# Interface replacements in a minibinder against a Massilia transcriptional regulator

The target is a transcriptional regulator from an unclassified Massilia.

Target sequence: MNRLISDPAFSTPGVAAGSDWFSFENYTVALRALPFFRYSEAVDAEAVELLARCVMAEGMWSTALPVEENTGYIMDGNHRLAVAHRLGLCQLPCIPLSYEDRRVSVCHWSTGRPFAASEMERLAEQGVLLPYKTTRHRFAPTLPRLELPLELLRQPVP

Starting binder sequence: MTLKEYLEKLALEYDPASSKTDEGMQRLYNMVLSAASFYDGLQDAGVKVTLEDLIRDFAKVLKVSPEEAKHKMKGALFFGAVNRKRQKAKQ

A model of the two together, with the target as the first chain:
């Protein structure tokens, strides 16, 4: 066991077999199959196309999608979910969260007024697809950046 | 082996494109574990080294900032955990 990189300040992933969840940067990150994820807002097709080209050129996946933990309703990253489908990925890293988590806040995109956590939970449970640019989610601390090869994410979930 | 010699050896092994393939990430993961073990050994020998020292020196190997090195090291360790889970599922 490496002592220096097991330091809690480094948030080293555990070596326990079978764990689906890992501590990373201030969040728990998990891998979930694409069917788990639910769009929460409509996407811009042109933005999806441009983003897909960027991801292919880089050859790696850099984000973990924050989602409502029970439903897979996307808090942020609807365009990246569309990219994942376009690129034939089988799984994605995500950050499961409750809308009541202090690290999450939501406001209306146009007005900046807060969304109630209970309202967001209801929308997530119902799977409501909102118009593009309806909600604005904020996360404190900042969501982690990842570096995962696309080849890893193309592997089927057993 | 001295710390300087060890870091020079790691620099020869490093491939800047490591994060683009499973094989490259596995190599980076192994490099992170090896470096951590070397620095643990330095501590065992009474040398005063810290996690920040390991990150800073690894940043020199990667030719990136210490902040970027920390991210690459954490990402490699996350890759290792994911890959181990994937290999277990094949059994």
């Amino acid at each position: 066991m490496n002592r220096l990189i097991s330091d809690p300040a480094f948030s080293t992933p555990g070596v326990a077999a079978g764990s689906d969840w890992f501590s990373f940067e201030n969040y728990t990150v998990a891998l979930r199959a694409l069917p788990f994820f639910r769009y929460s807002e409509a996407v811009d097709a042109e933005a999806v196309e441009l983003l897909a080209r960027c991801v292919m050129a880089e050859g790696m996946w850099s984000t973990a999608l924050p989602v409502e933990e029970n439903t897979g309703y996307i808090m942020d990253g609807n365009h990246r979910l569309a990219v994942a489908h376009r690129l034939g990925l089988c799984q994605l890293p995500c950050i499961p969260l409750s809308y009541e988590d202090r690290r999450v806040s939501v406001c209306h995109w146009s007005t900046g007024r807060p969304f109630a956590a209970s309202e967001m939970e209801r929308l997530a449970e119902q799977g409501v697809l909102l118009p593009y640019k309806t909600t604005r989610h904020r996360f404190a601390p900042t969501l982690p950046r990842l570096e995962l090869p696309l080849e890893l994410l193309r592997q089927p979930v057993p | 082996m001295t710390l300087k010699e060890y870091l020079e050896k790691l620099a020869l092994e490093y491939d800047p494109a490591s994060s683009k393939t499973d094989e490259g990430m596995q190599r980076l993961y192994n490099m992170v574990l090896s470096a951590a073990s070397f620095y643990d050994g330095l501590q065992d020998a009474g040398v005063k080294v810290t996690l920040e020292d390991l990150i800073r020196d690894f940043a020199k190997v990667l030719k990136v900032s210490p902040e970027e090195a920390k991210h690459k090291m954490k990402g490699a360790l996350f890759f290792g955990a994911v890959n181990r889970k994937r290999q277990k599922a094949k059994q």

All structures and binding changes described here are computed predictions, not laboratory measurements.

## 1. D22R+A81I

In the starting binder, D22 in helix 3 lies near the target's similarly charged E151, and A81 in helix 5 rests on target F22. D22R+A81I is predicted to render the binder less potent, so the starting design remains the parent.

The mutant cannot be placed reliably on the target. Isoleucine may crowd target F22, or arginine may fit its site poorly, but the two effects cannot be separated.

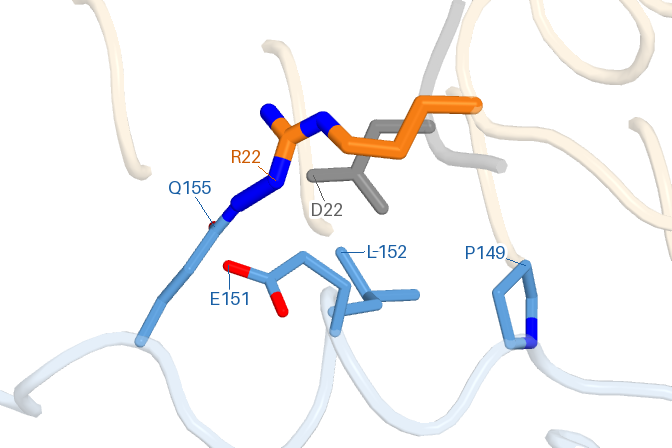
D22R near target P149, E151, L152 and Q155, with the old side chain gray, the new one orange and target residues blue. Each close-up shows one of several predicted models, with close polar atoms joined by dashes; some don't hold up in repeat predictions, and the text doesn't count them.

## 2. T50S

Binder T50 sits in a loop and only grazes target L4. The T50S variant is modelled as a far stronger binder than the parent and takes its place.

Serine makes the same marginal contact. Elsewhere, binder K20 gains a hydrogen bond to the backbone of target A57, and binder D22 meets target L152 and bonds to Q155, while binder S37 loses its bond to target N2. Removing a methyl group may let the helices settle differently, though the local contacts do not explain the gain.

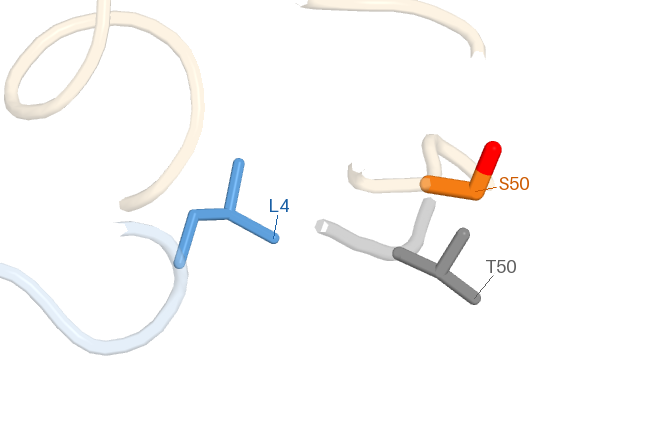
T50S beside target L4.

## 3. D40E

Binder D40, in helix 3, lies against target N2 and R3 and hydrogen-bonds to the backbone of R3 and L4. The predicted effect of D40E is to weaken binding greatly, and the parent is kept.

Glutamate finds no lasting contact, and the binder shifts on the target. Since the charge is unchanged, the extra methylene probably carries the carboxylate past the position where it can accept those backbone hydrogen bonds.

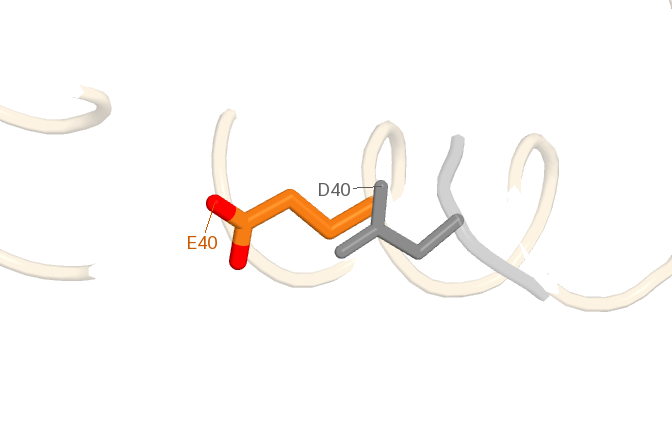
D40E, with the parent overlaid on the mutant's pose and no target residue near enough to draw.

## 4. D44N

One helical turn further on, binder D44 forms a salt bridge with target R3. The D44N variant is expected to bind much less strongly and is dropped.

Asparagine has nearly the same shape but no charge, and it makes no stable contact. The binder shifts, bringing its Y29 against target M60, P149 and L152. The salt bridge therefore seems to help hold helix 3 in place.

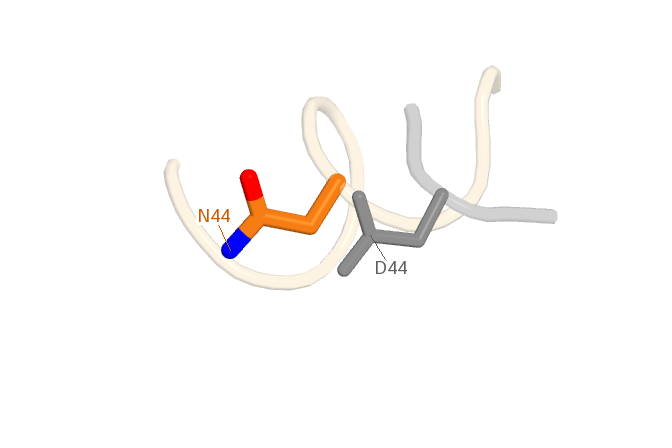
D44N, with the parent overlaid on the mutant's pose.

## 5. Y39E

Binder Y39, also in helix 3, leans on target L4. In the prediction, Y39E renders the binder far less potent, so it is not carried forward.

Glutamate does not engage the target, and the binder docks differently. A charged group is probably a poor neighbor for the leucine, and it adds negative charge beside the binder's own D40.

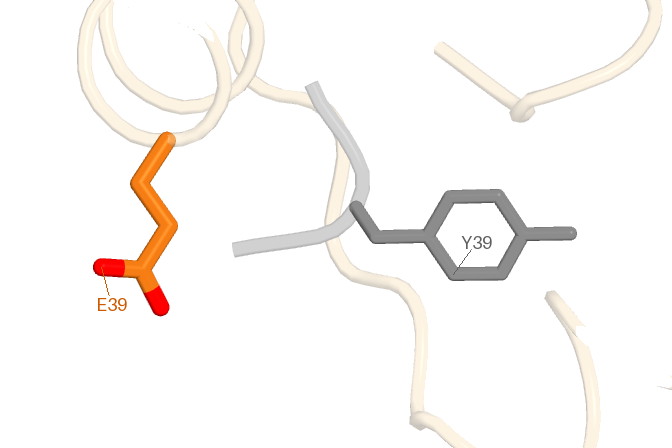
Y39E, with the parent superimposed on the mutant's pose.

## 6. L77I

Binder L77, in helix 5, nestles against target I5 and F10. The L77I variant is computed to be a weaker binder than the parent, which stays.

Isoleucine touches both residues as well as target P13, but binder K20 loses its bond to target A57, and binder M25 leaves target M60 and E147. Branching close to the backbone may alter how the helix sits, at a cost to distant contacts.

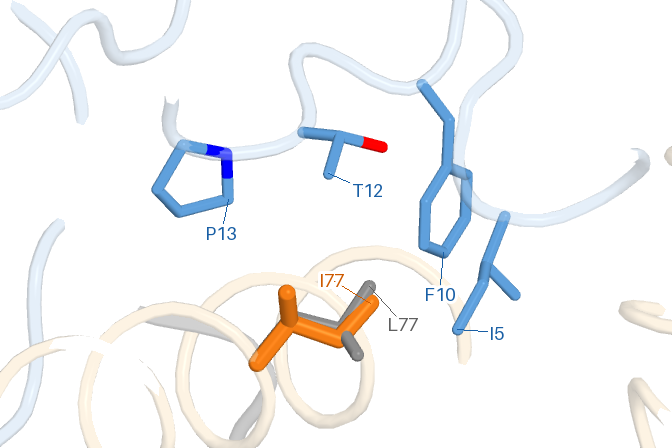
L77I among target I5, F10, T12 and P13.

## 7. K85L

Binder K85, late in helix 5, runs along target V15, S19, D20 and F22 and hydrogen-bonds to the S19 backbone. What K85L does to predicted binding is weaken it sharply, and it is discarded.

No dependable docking emerges for this mutant. Leucine is shorter and has no amino group, which suggests that the site needs both lysine's reach and its polar tip.

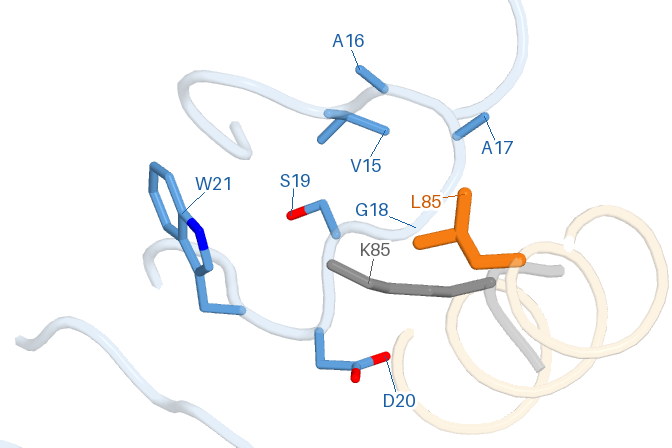
K85L beside the target stretch from V15 to W21.

## 8. S37D

Binder S37, in helix 3, only brushes target N2. The S37D variant is predicted to bind more strongly and becomes the parent.

Aspartate lightly touches target M1 and N2. Binder L77 adds contact with target P13, while binder D22 loses its bond to target Q155. A negative charge may suit the target's positive amino terminus and nearby R3, although such light contact is thin evidence.

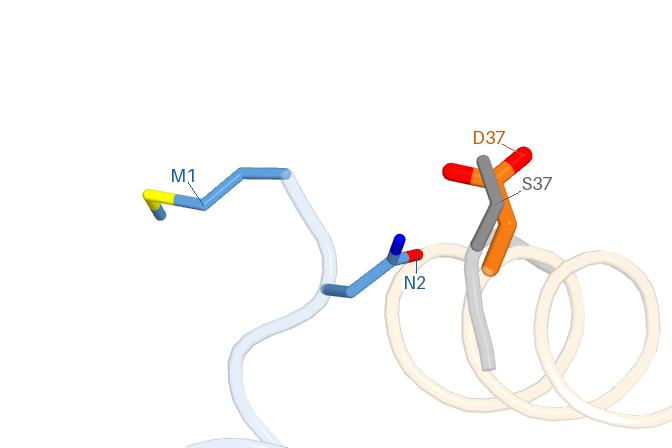
S37D beside target M1 and N2.

## 9. D22I+A45S

Binder D22 contacts target E151 and L152, with its charge close to that of E151, while binder A45 in the same helix has no regular target partner. D22I+A45S renders the modelled binder more potent, and both replacements pass into the parent.

Isoleucine keeps the packing and a backbone hydrogen bond to target E151, but gives up a bond to the L152 backbone. Binder S45 stays out of contact. Trading charge repulsion for a nonpolar surface is a plausible cause, but neither replacement is tested alone.

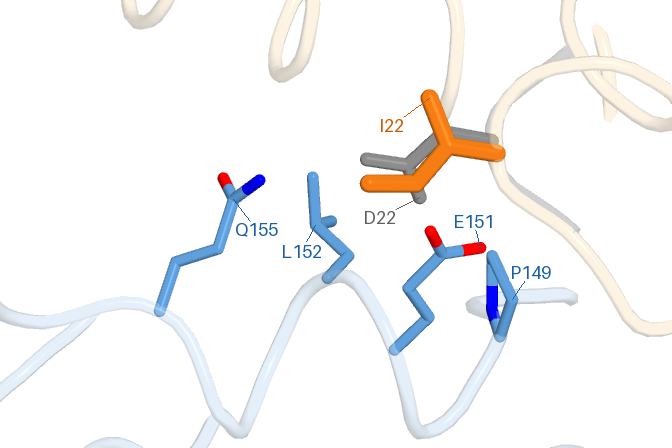
D22I near target P149, E151, L152 and Q155.

## 10. L33R

Binder L33, in helix 3, skims target N2 and I5. The L33R variant is about equal to the parent in predicted binding and is not adopted.

Arginine lies against target N2 and hydrogen-bonds to it, and binder R86 gains a salt bridge with target D20. The cost of ordering and desolvating a long charged side chain may offset the added contacts.

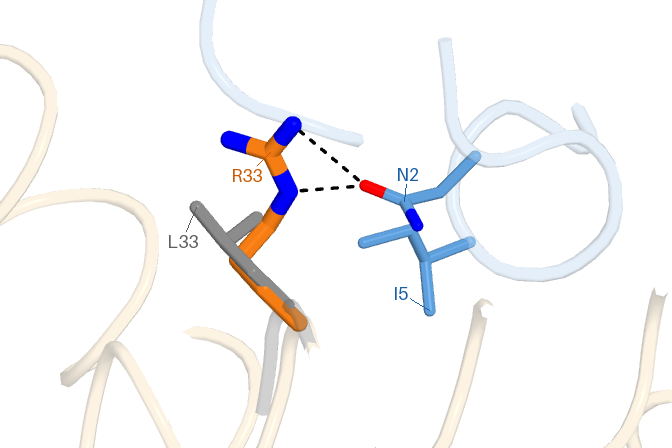
L33R beside target N2 and I5.

## 11. F78I

Binder F78, in the middle of helix 5, fills a hydrophobic pocket lined by target P13, F22, F24, V29, L146 and L148. The computed effect of F78I is to weaken binding severely, so phenylalanine stays.

Of those partners, isoleucine retains only F22 and F24. A short, branched side chain apparently cannot span the pocket as the aromatic ring does.

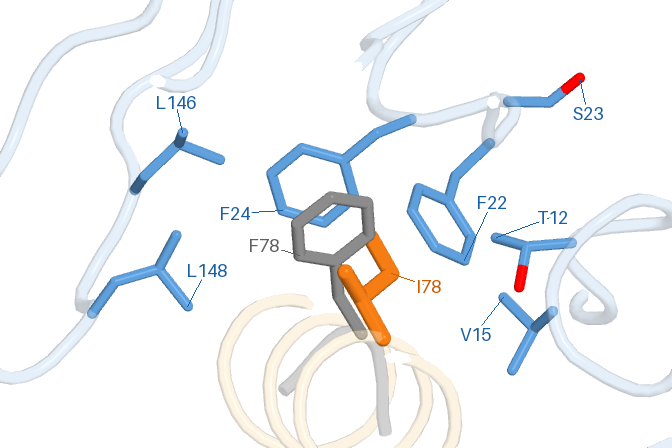
F78I among target residues including F22, F24, L146 and L148.

## 12. I22M+D44Y

Binder I22 rests on target E151 and L152, and binder D44 pairs with target R3. The I22M+D44Y variant is expected to bind less strongly, and neither replacement is kept.

Methionine preserves the contacts of isoleucine, whereas tyrosine loses the salt bridge and finds no substitute. Given the result for D44N, the missing charge is the likelier cause, though methionine may also have an effect.

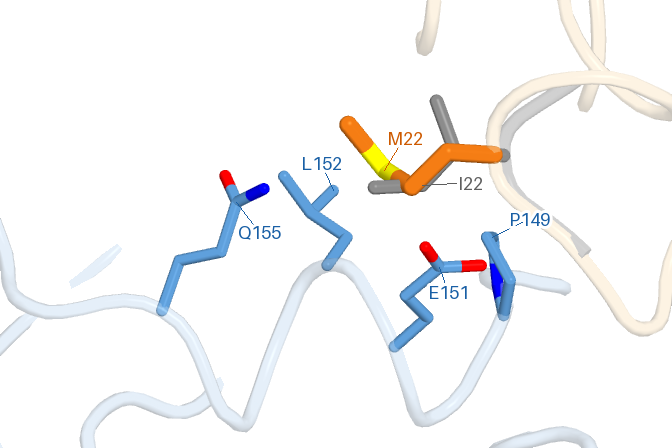
I22M near target P149, E151, L152 and Q155.

## 13. R86E

Binder R86, toward the end of helix 5, hydrogen-bonds to target Q91, Q155 and the backbone of P156. R86E is predicted to leave the binder about as potent as before, and the parent is unchanged.

Glutamate makes only glancing contact with these residues and with target L31 and P158. The tolerance of a charge reversal suggests that arginine's hydrogen bonds bring little net benefit.

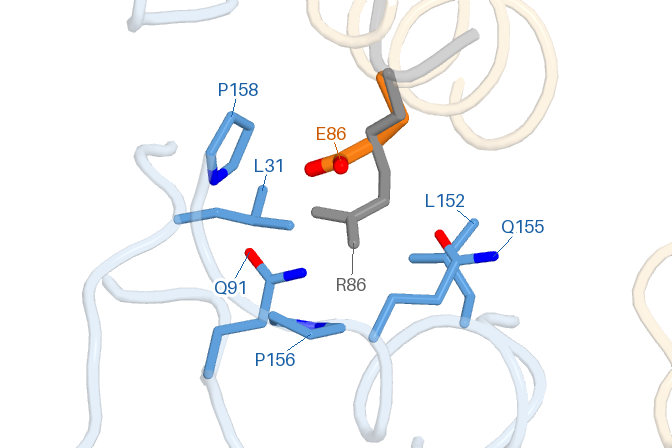
R86E among target L31, Q91, L152, Q155, P156 and P158.

## 14. V82M

Binder V82, in helix 5, fits against target F22 and L31. The V82M variant is modelled as a weaker binder than the parent and is set aside.

Methionine keeps both partners and reaches target L152, but binder K20 and M25 lose contacts with target A57, M60 and E147. The longer side chain may overfill a snug site and nudge the binder away elsewhere.

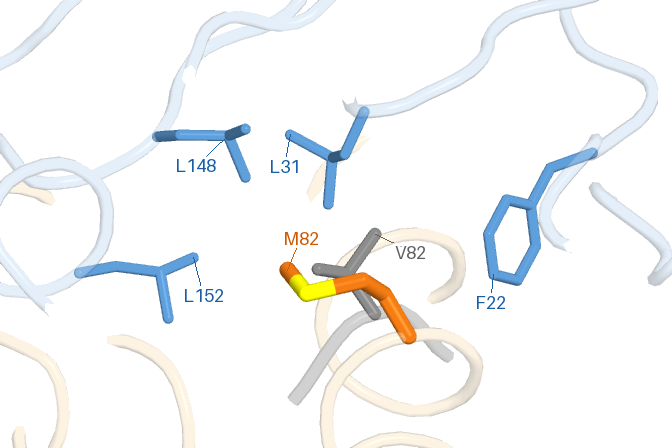
V82M among target F22, L31, L148 and L152.

## 15. R86K

This replacement keeps the positive charge of binder R86, which bonds to target Q91, Q155 and P156. What R86K does to modelled binding is weaken it greatly, so arginine is retained.

Lysine loses those bonds and lies against target L152, and binder K20 and M25 again lose contacts. Because R86E gives up the same bonds with no clear penalty, their loss cannot account for this result, and the local contacts leave it unexplained.

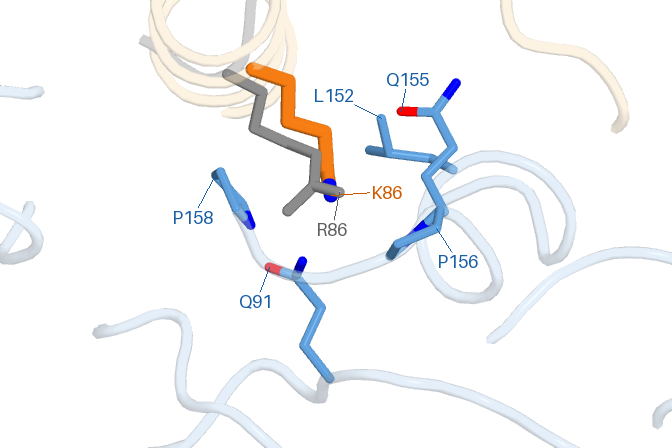
R86K among target Q91, L152, Q155, P156 and P158.

## 16. Y39G

Binder Y39 still rests on target L4 in the parent. The Y39G variant is predicted to bind less strongly and is not taken forward.

Glycine scarcely reaches the leucine. That packing also lapses in R86E without evident cost, so glycine's tendency to loosen helices may matter here. Together with Y39E, this suggests that a bulky, uncharged residue supports this part of helix 3.

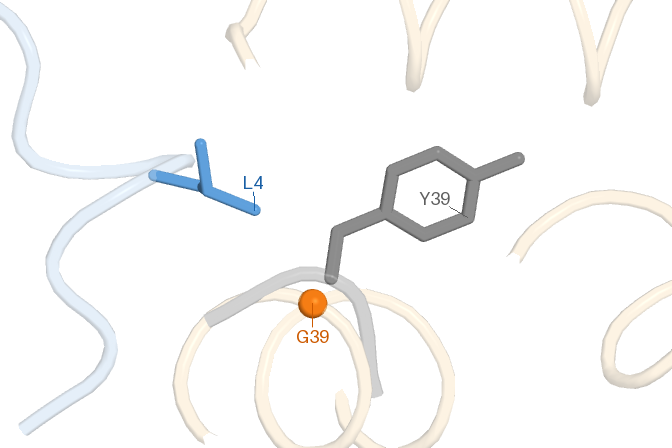
Y39G beside target L4.

## 17. K48E

Binder K48 lies in a loop and has no persistent contact with the target. K48E renders the binder neither clearly more nor less potent in the prediction, and the parent stays.

Glutamate is equally uninvolved, so the charge here probably matters little to the interface.

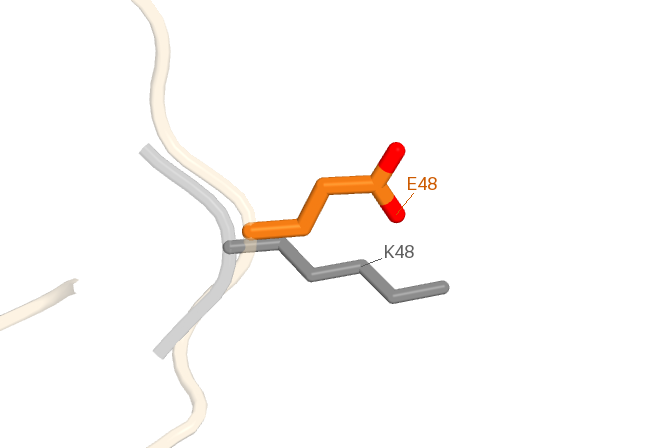
K48E, with no target residue near enough to draw.

## 18. D40G

Binder D40 touches target R3 and hydrogen-bonds to the backbone of R3 and L4. The D40G variant is computed to be a far weaker binder than the parent and is rejected.

Glycine holds none of these contacts, and the binder shifts. With D40E also faring badly, the site appears to need a carboxylate at just the reach of aspartate.

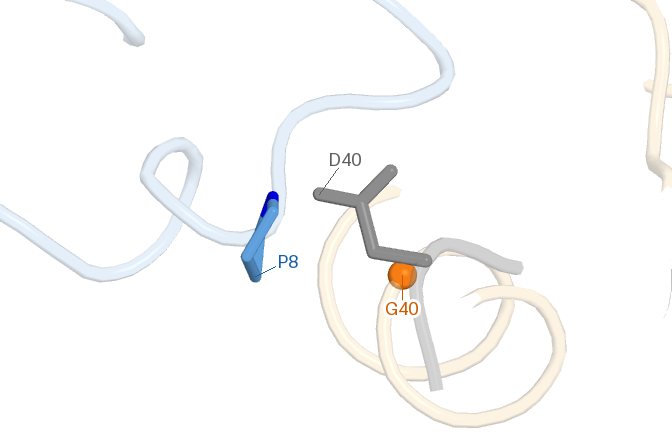
D40G near target P8, with the parent overlaid on the mutant's pose.

## The resulting design

The best design is mutant 9, which carries D22I+S37D+A45S+T50S. It is predicted to bind far more strongly than the starting binder, and its interface is modelled with confidence, including a hydrogen bond from binder D37 to target N2.

Final sequence: MTLKEYLEKLALEYDPASSKTIEGMQRLYNMVLSAADFYDGLQDSGVKVSLEDLIRDFAKVLKVSPEEAKHKMKGALFFGAVNRKRQKAKQ

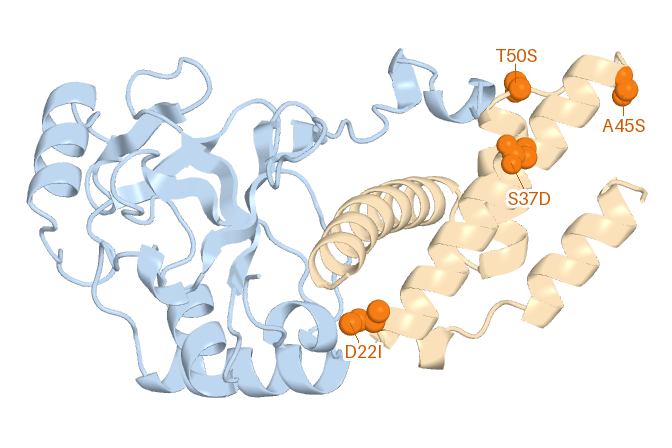
The whole complex, with the target pale blue, the binder pale orange and the side chains that differ from the start as orange spheres.

## What this target wants from a binder

The predictions favor an acidic face on binder helix 3 against the target's amino-terminal segment. This means aspartate at 40 for the backbone of target R3 and L4, a negative charge at 44 for the R3 side chain, and aspartate at 37 beside target N2. Tyrosine at binder position 39 fares better than glutamate or glycine.

On binder helix 5, they favor closely fitted hydrophobic residues: the ring of F78 in the pocket around target F22 and F24, leucine at 77 and compact valine at 82. Lysine is preferred at 85, where it reaches the target backbone, and position 86 accepts arginine or glutamate but not lysine. Elsewhere in the binder, serine is strongly favored over threonine at 50, and isoleucine at 22 looks useful, though it is tested only with A45S.

The predictions argue against resizing binder D40, neutralizing D44 or K85, and reshaping the fitted hydrophobic side chains. Even conservative replacements can be costly at these sites, and an added local contact may come at the expense of those made by binder K20 and M25.